# A nanobody against an Ig-like domain

The target is a chordate Ig-like domain-containing protein. Its binding site spans β-strands and loops, mixing exposed hydrophobic side chains with charged and polar groups.

Target sequence: MIFCYIFTGDVRQFSEFYFANEPQDMTVERDVPTMFNCMAIGNPKPTIEWKKDGTFLNLFGEMRRSILNNGSLRFSNIIHNKNEKPDEGLYQCVASVDSLGTIVSRMARLQVACKYISYSSNYGLMLDE

Starting nanobody (VHH) sequence: EVQLVESGGGVVQPGRSLRLSCAASGFTVSSSLMHWVRQAPGKGLEWIGNIRAVGTTEYNPSLKSLVTISRDDSTNTLYLQMNSLRAEDTAIYYCARQEGDDYGDGRDPVSWGKGTLVTVSS

The two are predicted to dock like this:
């Protein structure tokens, strides 16, 4: 819990500004929906944005990923294939209150599960099916 | 009620500079993710750039050297500075506020202004 100090004239005020819920590491399968949770408490209500690998996500005009009103980052599906792996990485929730500044969450890793290898007998060197 | 009103458009000569304004009401610009977008005649929408609540900006790489986005918290106004204007910059310019996804269905809830026309004519 991180408390921010604001001085307004001769009046000393405490304003609470912290993450009530931070994103956690996760391992997911490709082509499924998933979500990173984030909730920040503050007055006025904090604005939530997201970074991936140190860079703010630009979600303008995008339908697959969105930031929900509660601050969580939603994926309608995870993309992961031999040509592109755009979703794996380190994610961080960024909360801002204009009068108090900006706080950042812990880093949370998204990993995509490896392809399963099925063995039907003694020898399964290559993936099939 | 959320309202966005663009202004500052008009006819300008090539090579000149122009600053567009977006006056906002019903919300605080400095606490919002704000975008500038343009639409040239007969073309689709082209994203120009944004300014985030934290104050950082991002620009379309093809326009980065020509534009600057800023805001004035005291007047709740978003600005787009455009330099070295060319005929291809003729377009309707919109400001937009990106809001949270209320339904969680991937629709990007965006509040749009009505636009201001910029015509670059020699």
């Amino acid at each position: 819990m991180i408390f921010c100090y604001i001085f307004t004239g001769d009046v000393r005020q405490f304003s609470e500004f912290y993450f009530a819920n931070e994103p956690q590491d996760m391992t997911v399968e490709r082509d499924v929906p998933t979500m990173f949770n984030c909730m920040a408490i503050g007055n006025p209500k904090p604005t939530i944005e997201w970074k991936k690998d140190g860079t703010f996500l630009n979600l303008f005009g995008e339908m697959r990923r969105s930031i929900l009103n509660n601050g969580s980052l939603r994926f309608s599906n995870i993309i992961h294939n031999k040509n592109e792996k755009p979703d794996e990485g380190l994610y961080q929730c960024v909360a801002s209150v204009d009068s108090l500044g900006t706080i950042v969450s812990r880093m949370a890793r998204l990993q995509v599960a490896c392809k399963y290898i099925s063995y039907s007998s003694n020898y399964g060197l290559m993936l099939d099916e | 009620e959320v309202q966005l009103v663009e202004s500052g458009g008009g006819v300008v000569q090539p090579g000149r500079s122009l600053r567009l304004s977006c006056a906002a009401s019903g919300f605080t610009v400095s606490s919002s993710l704000m975008h500038w977008v343009r639409q040239a005649p007969g073309k689709g929408l082209e994203w120009i750039g944004n300014i985030r609540a934290v104050g950082t900006t991002e620009y379309n790489p093809s326009l980065k050297s020509l534009v600057t986005i800023s805001r004035d918290d005291s007047t709740n106004t978003l600005y787009l500075q455009m330099n070295s204007l060319r005929a291809e910059d003729t377009a309707i310019y919109y400001c937009a506020r990106q809001e949270g996804d209320d339904y969680g269905d991937g629709r990007d809830p965006v509040s749009w202004g009505k636009g201001t026309l910029v015509t670059v004519s020699s």

Numbering is sequential along each chain and follows no antibody scheme. None of these binders has been made or assayed; all structures and binding effects are predictions.

In the starting model, the nanobody's H35, V37, W47, V110 and W112 gather around target F60. CDR1 hydrogen-bonds to target T47 and D98, CDR2 lies against target E49 and F56, and CDR3 follows target S66 through N69 and reaches target R74. Each mutant is compared with the baseline, the best design up to that point.

## G104S + D108V

Swapping in G104S + D108V is predicted to leave the nanobody a much weaker binder. In the baseline CDR3, the G104 backbone hydrogen-bonds to target R74, while D108 only grazes target G61. The mutant cannot be placed reliably on the target. Glycine permits backbone shapes that serine resists, so the loop may be strained, but exchanging aspartate for hydrophobic valine could also contribute.

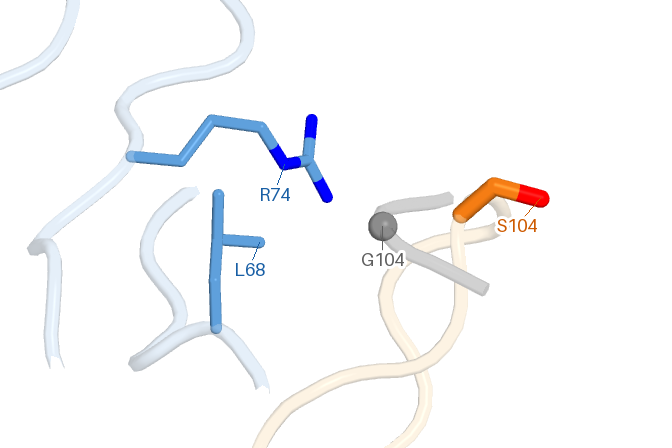
G104S beside target L68 and R74, with the old side chain in gray, the new one in orange and the target's residues in blue. Dashes in these pictures mark polar contacts in a single prediction; the description keeps to bonds found in a majority of the models.

## R52L + A53H

R52L + A53H probably impairs binding severely, according to the model. In CDR2, R52 packs against target E49 and F56, forms a salt bridge with that glutamate and hydrogen-bonds to the backbone of target L57. A53 rests on target T47 and bonds through its backbone to target E49. No convincing complex emerges for the mutant. Leucine cannot supply arginine's polar bonds, and histidine may crowd a close backbone approach.

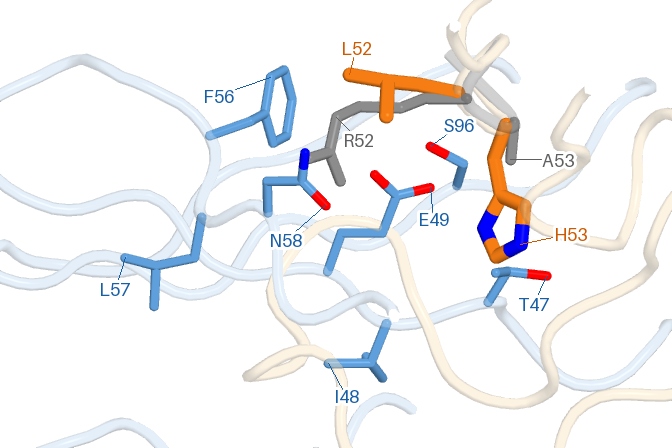
R52L + A53H laid onto the baseline pose, near target T47, E49, F56 and L57.

## G100E + D102F

The G100E + D102F mutant is modelled as a far worse binder than the baseline. Before the change, G100 brushes target I67 and N69, and D102 hydrogen-bonds to the latter. Afterward the binding mode is uncertain. Phenylalanine's side chain cannot make that bond, and glutamate adds bulk and charge beside the nanobody's acidic D101; either could unsettle CDR3.

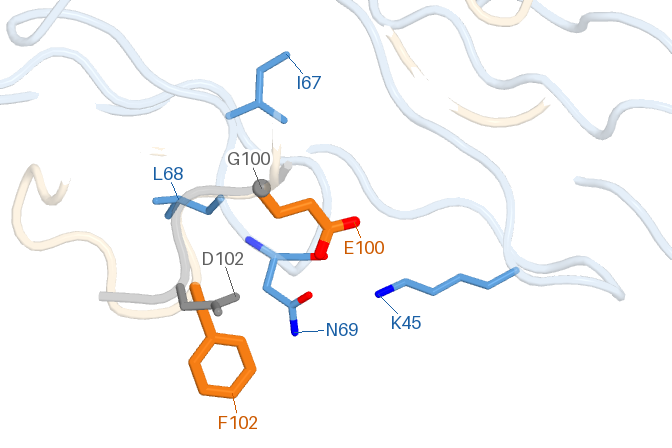
G100E + D102F with target K45, I67, L68 and N69.

## D102R + G104T

Predicted affinity after D102R + G104T is sharply reduced. Both positions make hydrogen bonds in the baseline, D102 to target N69 and the G104 backbone to target R74, and the mutant has no dependable pose. Reversing a charge in a loop that approaches a target arginine may be unfavorable, as may replacing flexible glycine with β-branched threonine.

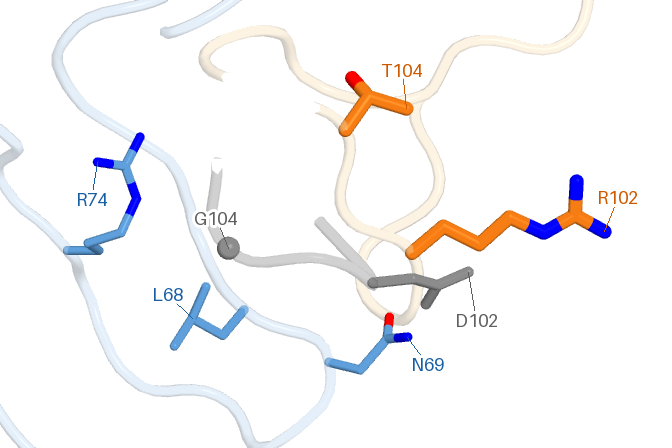
D102R + G104T overlaid on the baseline pose, with target L68, N69 and R74.

## V54M + G104W

V54M + G104W likely makes the nanobody a far looser binder, as modelled. V54 normally provides compact hydrophobic packing against target F56 and T102. Methionine is also hydrophobic but longer, and tryptophan puts a large ring system where the G104 backbone meets target R74. Crowding at either site is plausible, although the mutant's placement is too uncertain to show it.

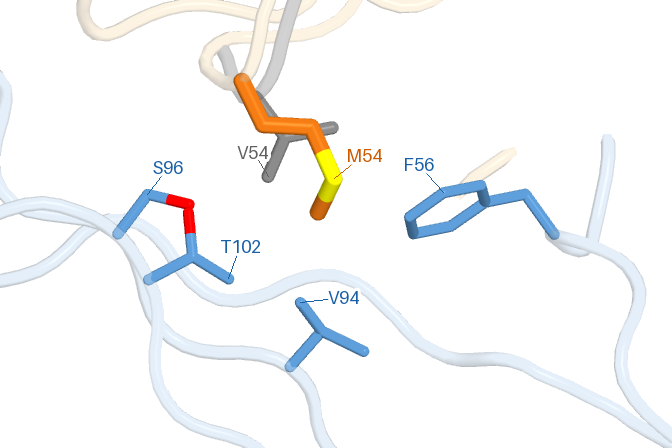
V54M superimposed on the baseline pose, with target F56, V94, S96 and T102.

## E58N + D108K

E58N + D108K is expected to lower affinity. The nanobody's E58 has no persistent target partner, and D108 merely skims target G61, yet the mutant lacks a well-defined complex. Direct contacts do not explain the loss. Both substitutions make the nanobody more positive, so an electrostatic effect is possible.

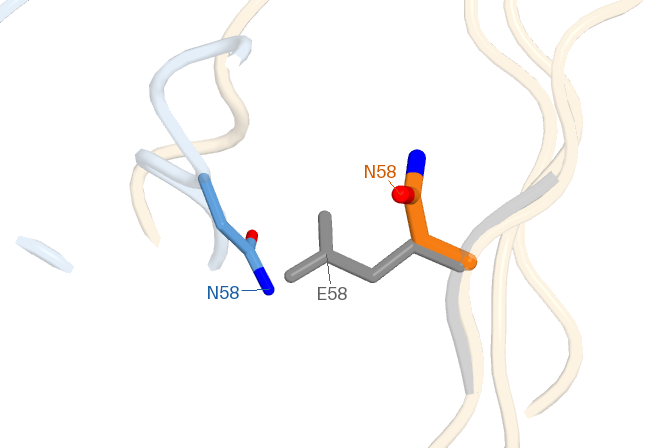
E58N laid onto the baseline pose, beside target N58.

## A53V + D101E

Introducing A53V + D101E is predicted to weaken binding greatly. In the baseline, D101 hydrogen-bonds to target S66, packs against target S66 and L68, pairs backbone to backbone with target I67 and forms a salt bridge with target R74. The mutant finds no reliable arrangement. Glutamate keeps the charge but may shift this network with its extra methylene, while valine may be too bulky where A53 meets target T47.

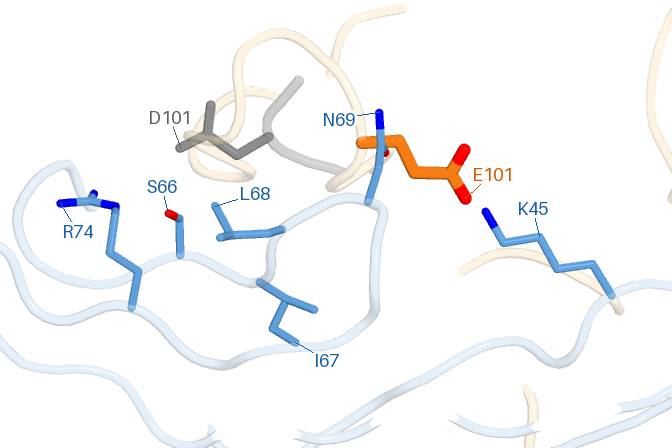
D101E overlaid on the baseline pose, near target S66, I67, L68 and R74.

## T56S + P109S

T56S + P109S probably improves binding, by the model's estimate. The nanobody's residue 56 only grazes target F56 as either threonine or serine, and residue 109 has no lasting target contact in either form. The contacts therefore leave the gain unexplained, though removing a methyl group or a proline constraint might help the loops settle. Both substitutions are carried into the new baseline.

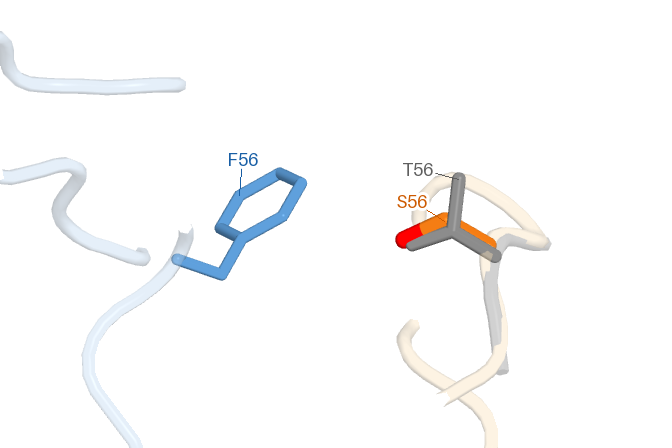
T56S beside target F56.

## D101E + G104R

Against this target, the D101E + G104R mutant is a worse predicted binder than the baseline. E101 retains the aspartate's interactions, including the salt bridge to target R74, and adds a backbone bond to target N69. The nanobody's Y103 also gains packing against target L68. G104, which lightly touches target L68 and R74 in this baseline, becomes an arginine with no steady partner. Loop strain or repulsion from target R74 may outweigh the added contacts.

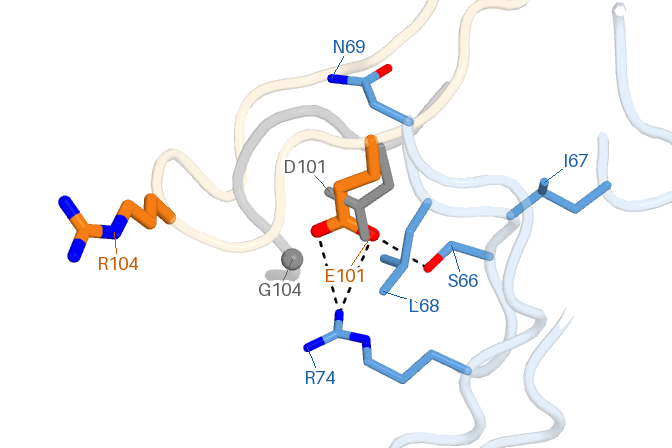
D101E + G104R with target S66, I67, L68, N69 and R74.

## H35F + D102L

Computed affinity after H35F + D102L falls steeply. H35 lies against target F60, whereas D102 makes only glancing contact with target N69 in this baseline. No trustworthy pose remains. Although phenylalanine seems a natural partner for an aromatic ring, it is larger than histidine and lacks its polar nitrogens. Leucine may equally be at fault, by removing charge from CDR3.

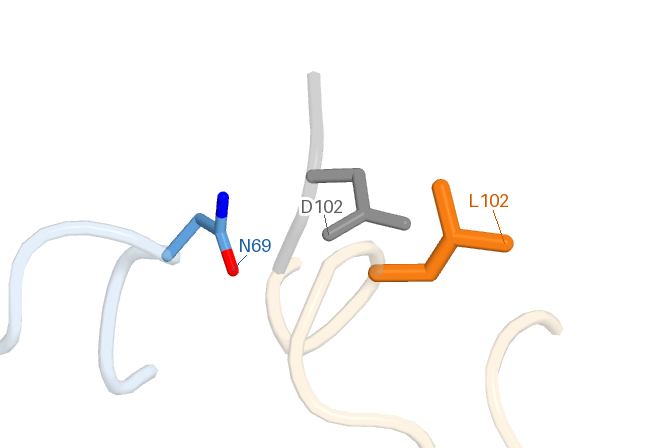
D102L superimposed on the baseline pose, beside target N69.

## E58D + D101E

E58D + D101E likely loosens binding a great deal, judging by the prediction. E58 only brushes target F56 and N58, while D101 holds its network around target S66 and R74. Both charges are conserved, yet the mutant cannot be confidently positioned. Side-chain length seems to matter, but the loss cannot be assigned to either substitution alone.

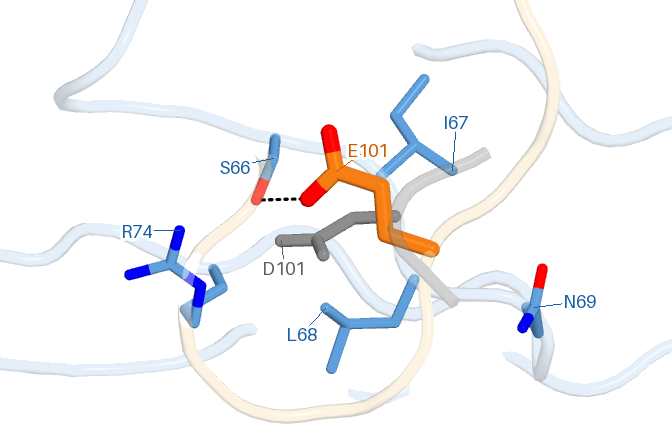
D101E with target S66, I67, L68, N69 and R74.

## R52P + V54A

R52P + V54A is expected to lower affinity drastically. Proline cannot reproduce R52's salt bridge to target E49 or its hydrogen bond to target L57, and alanine offers less surface than V54 to target F56 and T102. The mutant has no credible bound arrangement, perhaps because two side chains covering target F56 shrink at once and proline also constrains CDR2.

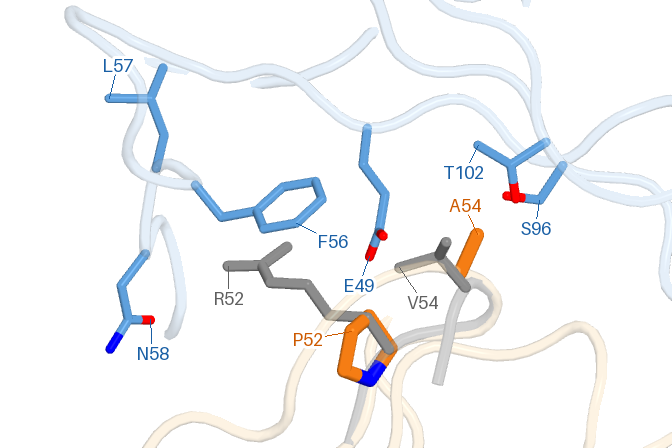
R52P + V54A laid onto the baseline pose, near target E49, F56, L57 and T102.

## S31Q + V110T

Swapping in S31Q + V110T is predicted to leave the nanobody a stronger binder. In CDR1, Q31 keeps the backbone hydrogen bond to target T47 and adds packing against target V97 and D98. In CDR3, T110 only grazes target F60, against which valine had packed. Glutamine's longer reach is a plausible source of the gain, although it is never introduced alone. Both substitutions join the baseline.

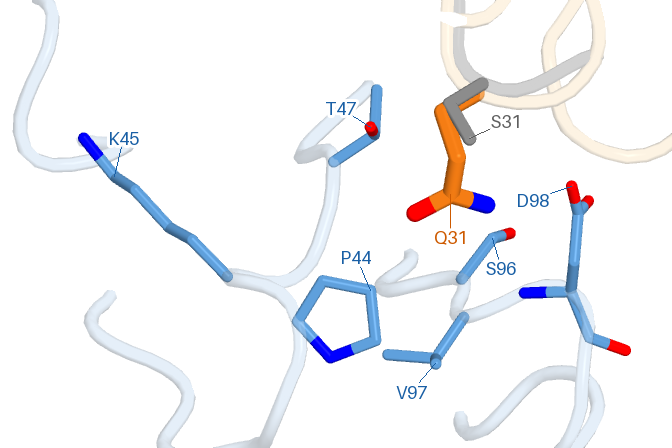
S31Q among target P44, K45, T47, S96, V97 and D98.

## L33R + R52K

L33R + R52K probably impairs binding heavily, as computed. L33 sits at the edge of contact with target E49, the salt-bridge partner of R52. Two basic residues near this glutamate might look attractive, but they yield no settled complex. Lysine lacks the flat, multiply hydrogen-bonding guanidinium that may let R52 engage target E49, F56 and L57 together, and R33 may compete for space.

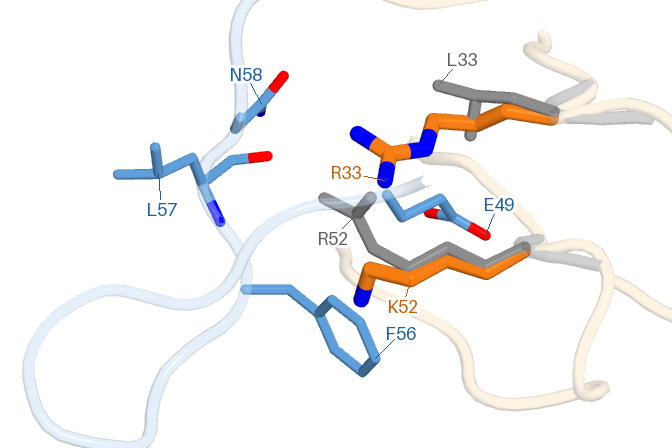
L33R + R52K overlaid on the baseline pose, with target E49, F56, L57 and N58.

## Q31D + A53S

The Q31D + A53S mutant is predicted to be a far worse binder than the baseline. Aspartate shortens the side chain that reaches target V97 and D98 and brings a like charge toward the latter. Serine adds a hydroxyl where A53's methyl meets target T47. With the mutant's pose unresolved, repulsion and poorer packing remain inferences.

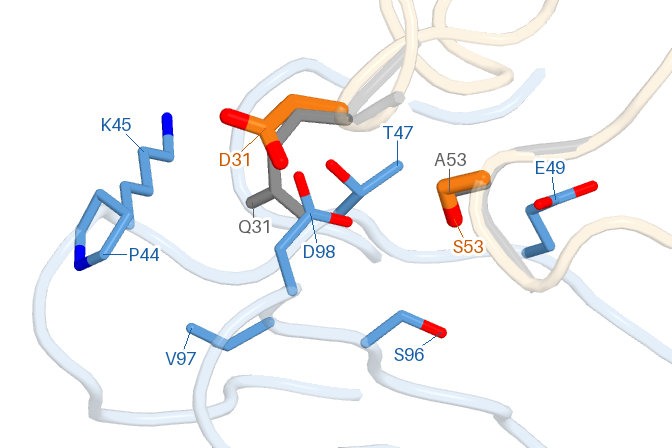
Q31D + A53S superimposed on the baseline pose, near target T47, E49, V97 and D98.

## L33I + D101E

Modelled affinity after L33I + D101E is reduced. I33 now packs against target E49. E101 keeps its bonds to target S66 and I67 and its contact with target L68, and adds a backbone bond to target N69, but loses the salt bridge to target R74 and the packing against target S66.

Elsewhere, the nanobody's A96 and T110 gain packing against target F60 as its Q98 loses it. Packing also lapses between Q31 and target D98, and between R107 and target M63. The new contacts apparently fail to repay these losses.

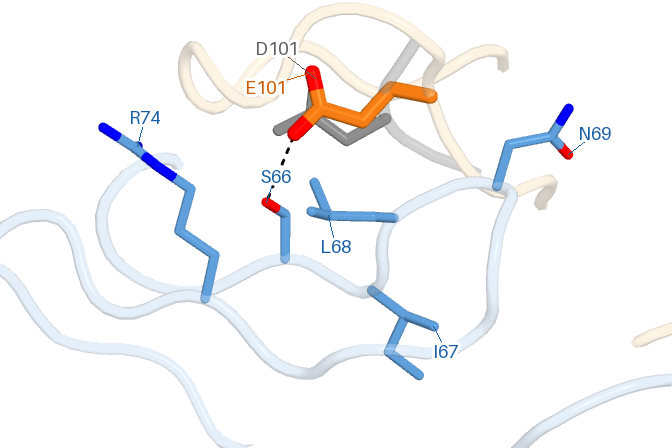
D101E alongside target S66, I67, L68, N69 and R74.

## D101F + D102T

D101F + D102T likely makes the nanobody a much looser binder in the model. F101 lies against target L68 and N69 but gives up the hydrogen bond to target S66 and the salt bridge to target R74. T102 takes over the backbone pairing with target I67, while D102's bond to target N69 disappears, as does R107's packing against target M63. The loop appears to shift, and aromatic packing seems a poor replacement for its polar network.

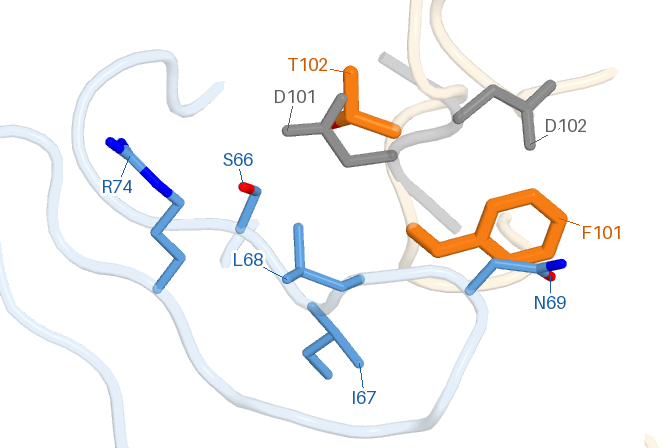
D101F + D102T with target S66, I67, L68, N69 and R74.

## The final design: S31Q + T56S + P109S + V110T

The best design carries S31Q + T56S + P109S + V110T. It is predicted to bind far better than the starting nanobody, with moderate confidence in the modelled interface.

Final sequence: EVQLVESGGGVVQPGRSLRLSCAASGFTVSQSLMHWVRQAPGKGLEWIGNIRAVGSTEYNPSLKSLVTISRDDSTNTLYLQMNSLRAEDTAIYYCARQEGDDYGDGRDSTSWGKGTLVTVSS

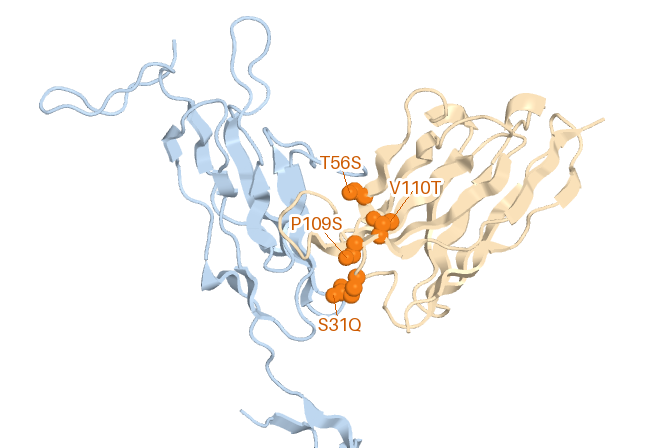
The whole final complex, with the target in pale blue, the nanobody in pale orange and the side chains that differ from the start as orange spheres.

## What this target wants from a binder

Every mutant carries two substitutions, so preferences at single positions are inferred. In CDR1, the predictions favor glutamine at 31 reaching target V97 and D98, beside S30 and its hydrogen bond to that aspartate. In CDR2, they favor arginine at 52 for target E49, F56 and L57, a small alanine at 53 against target T47, and a compact valine at 54 against target F56 and T102.

In CDR3, they favor aspartate at 101 for target S66 and R74, aspartate at 102 near target N69, and glycine at 104. The best model also surrounds target F60 with the nanobody's H35, V37, W47, Q98 and W112, and lays R107 against target M63. Small polar residues are accommodated at the peripheral positions 56, 109 and 110.

The predictions argue against replacing R52, enlarging A53 or G104, placing an acid at 31, or removing the CDR3 aspartates. Even conservative changes such as D101E and R52K appear only in mutants with lower predicted affinity, which suggests that this site rewards side-chain length and shape as well as matching charge.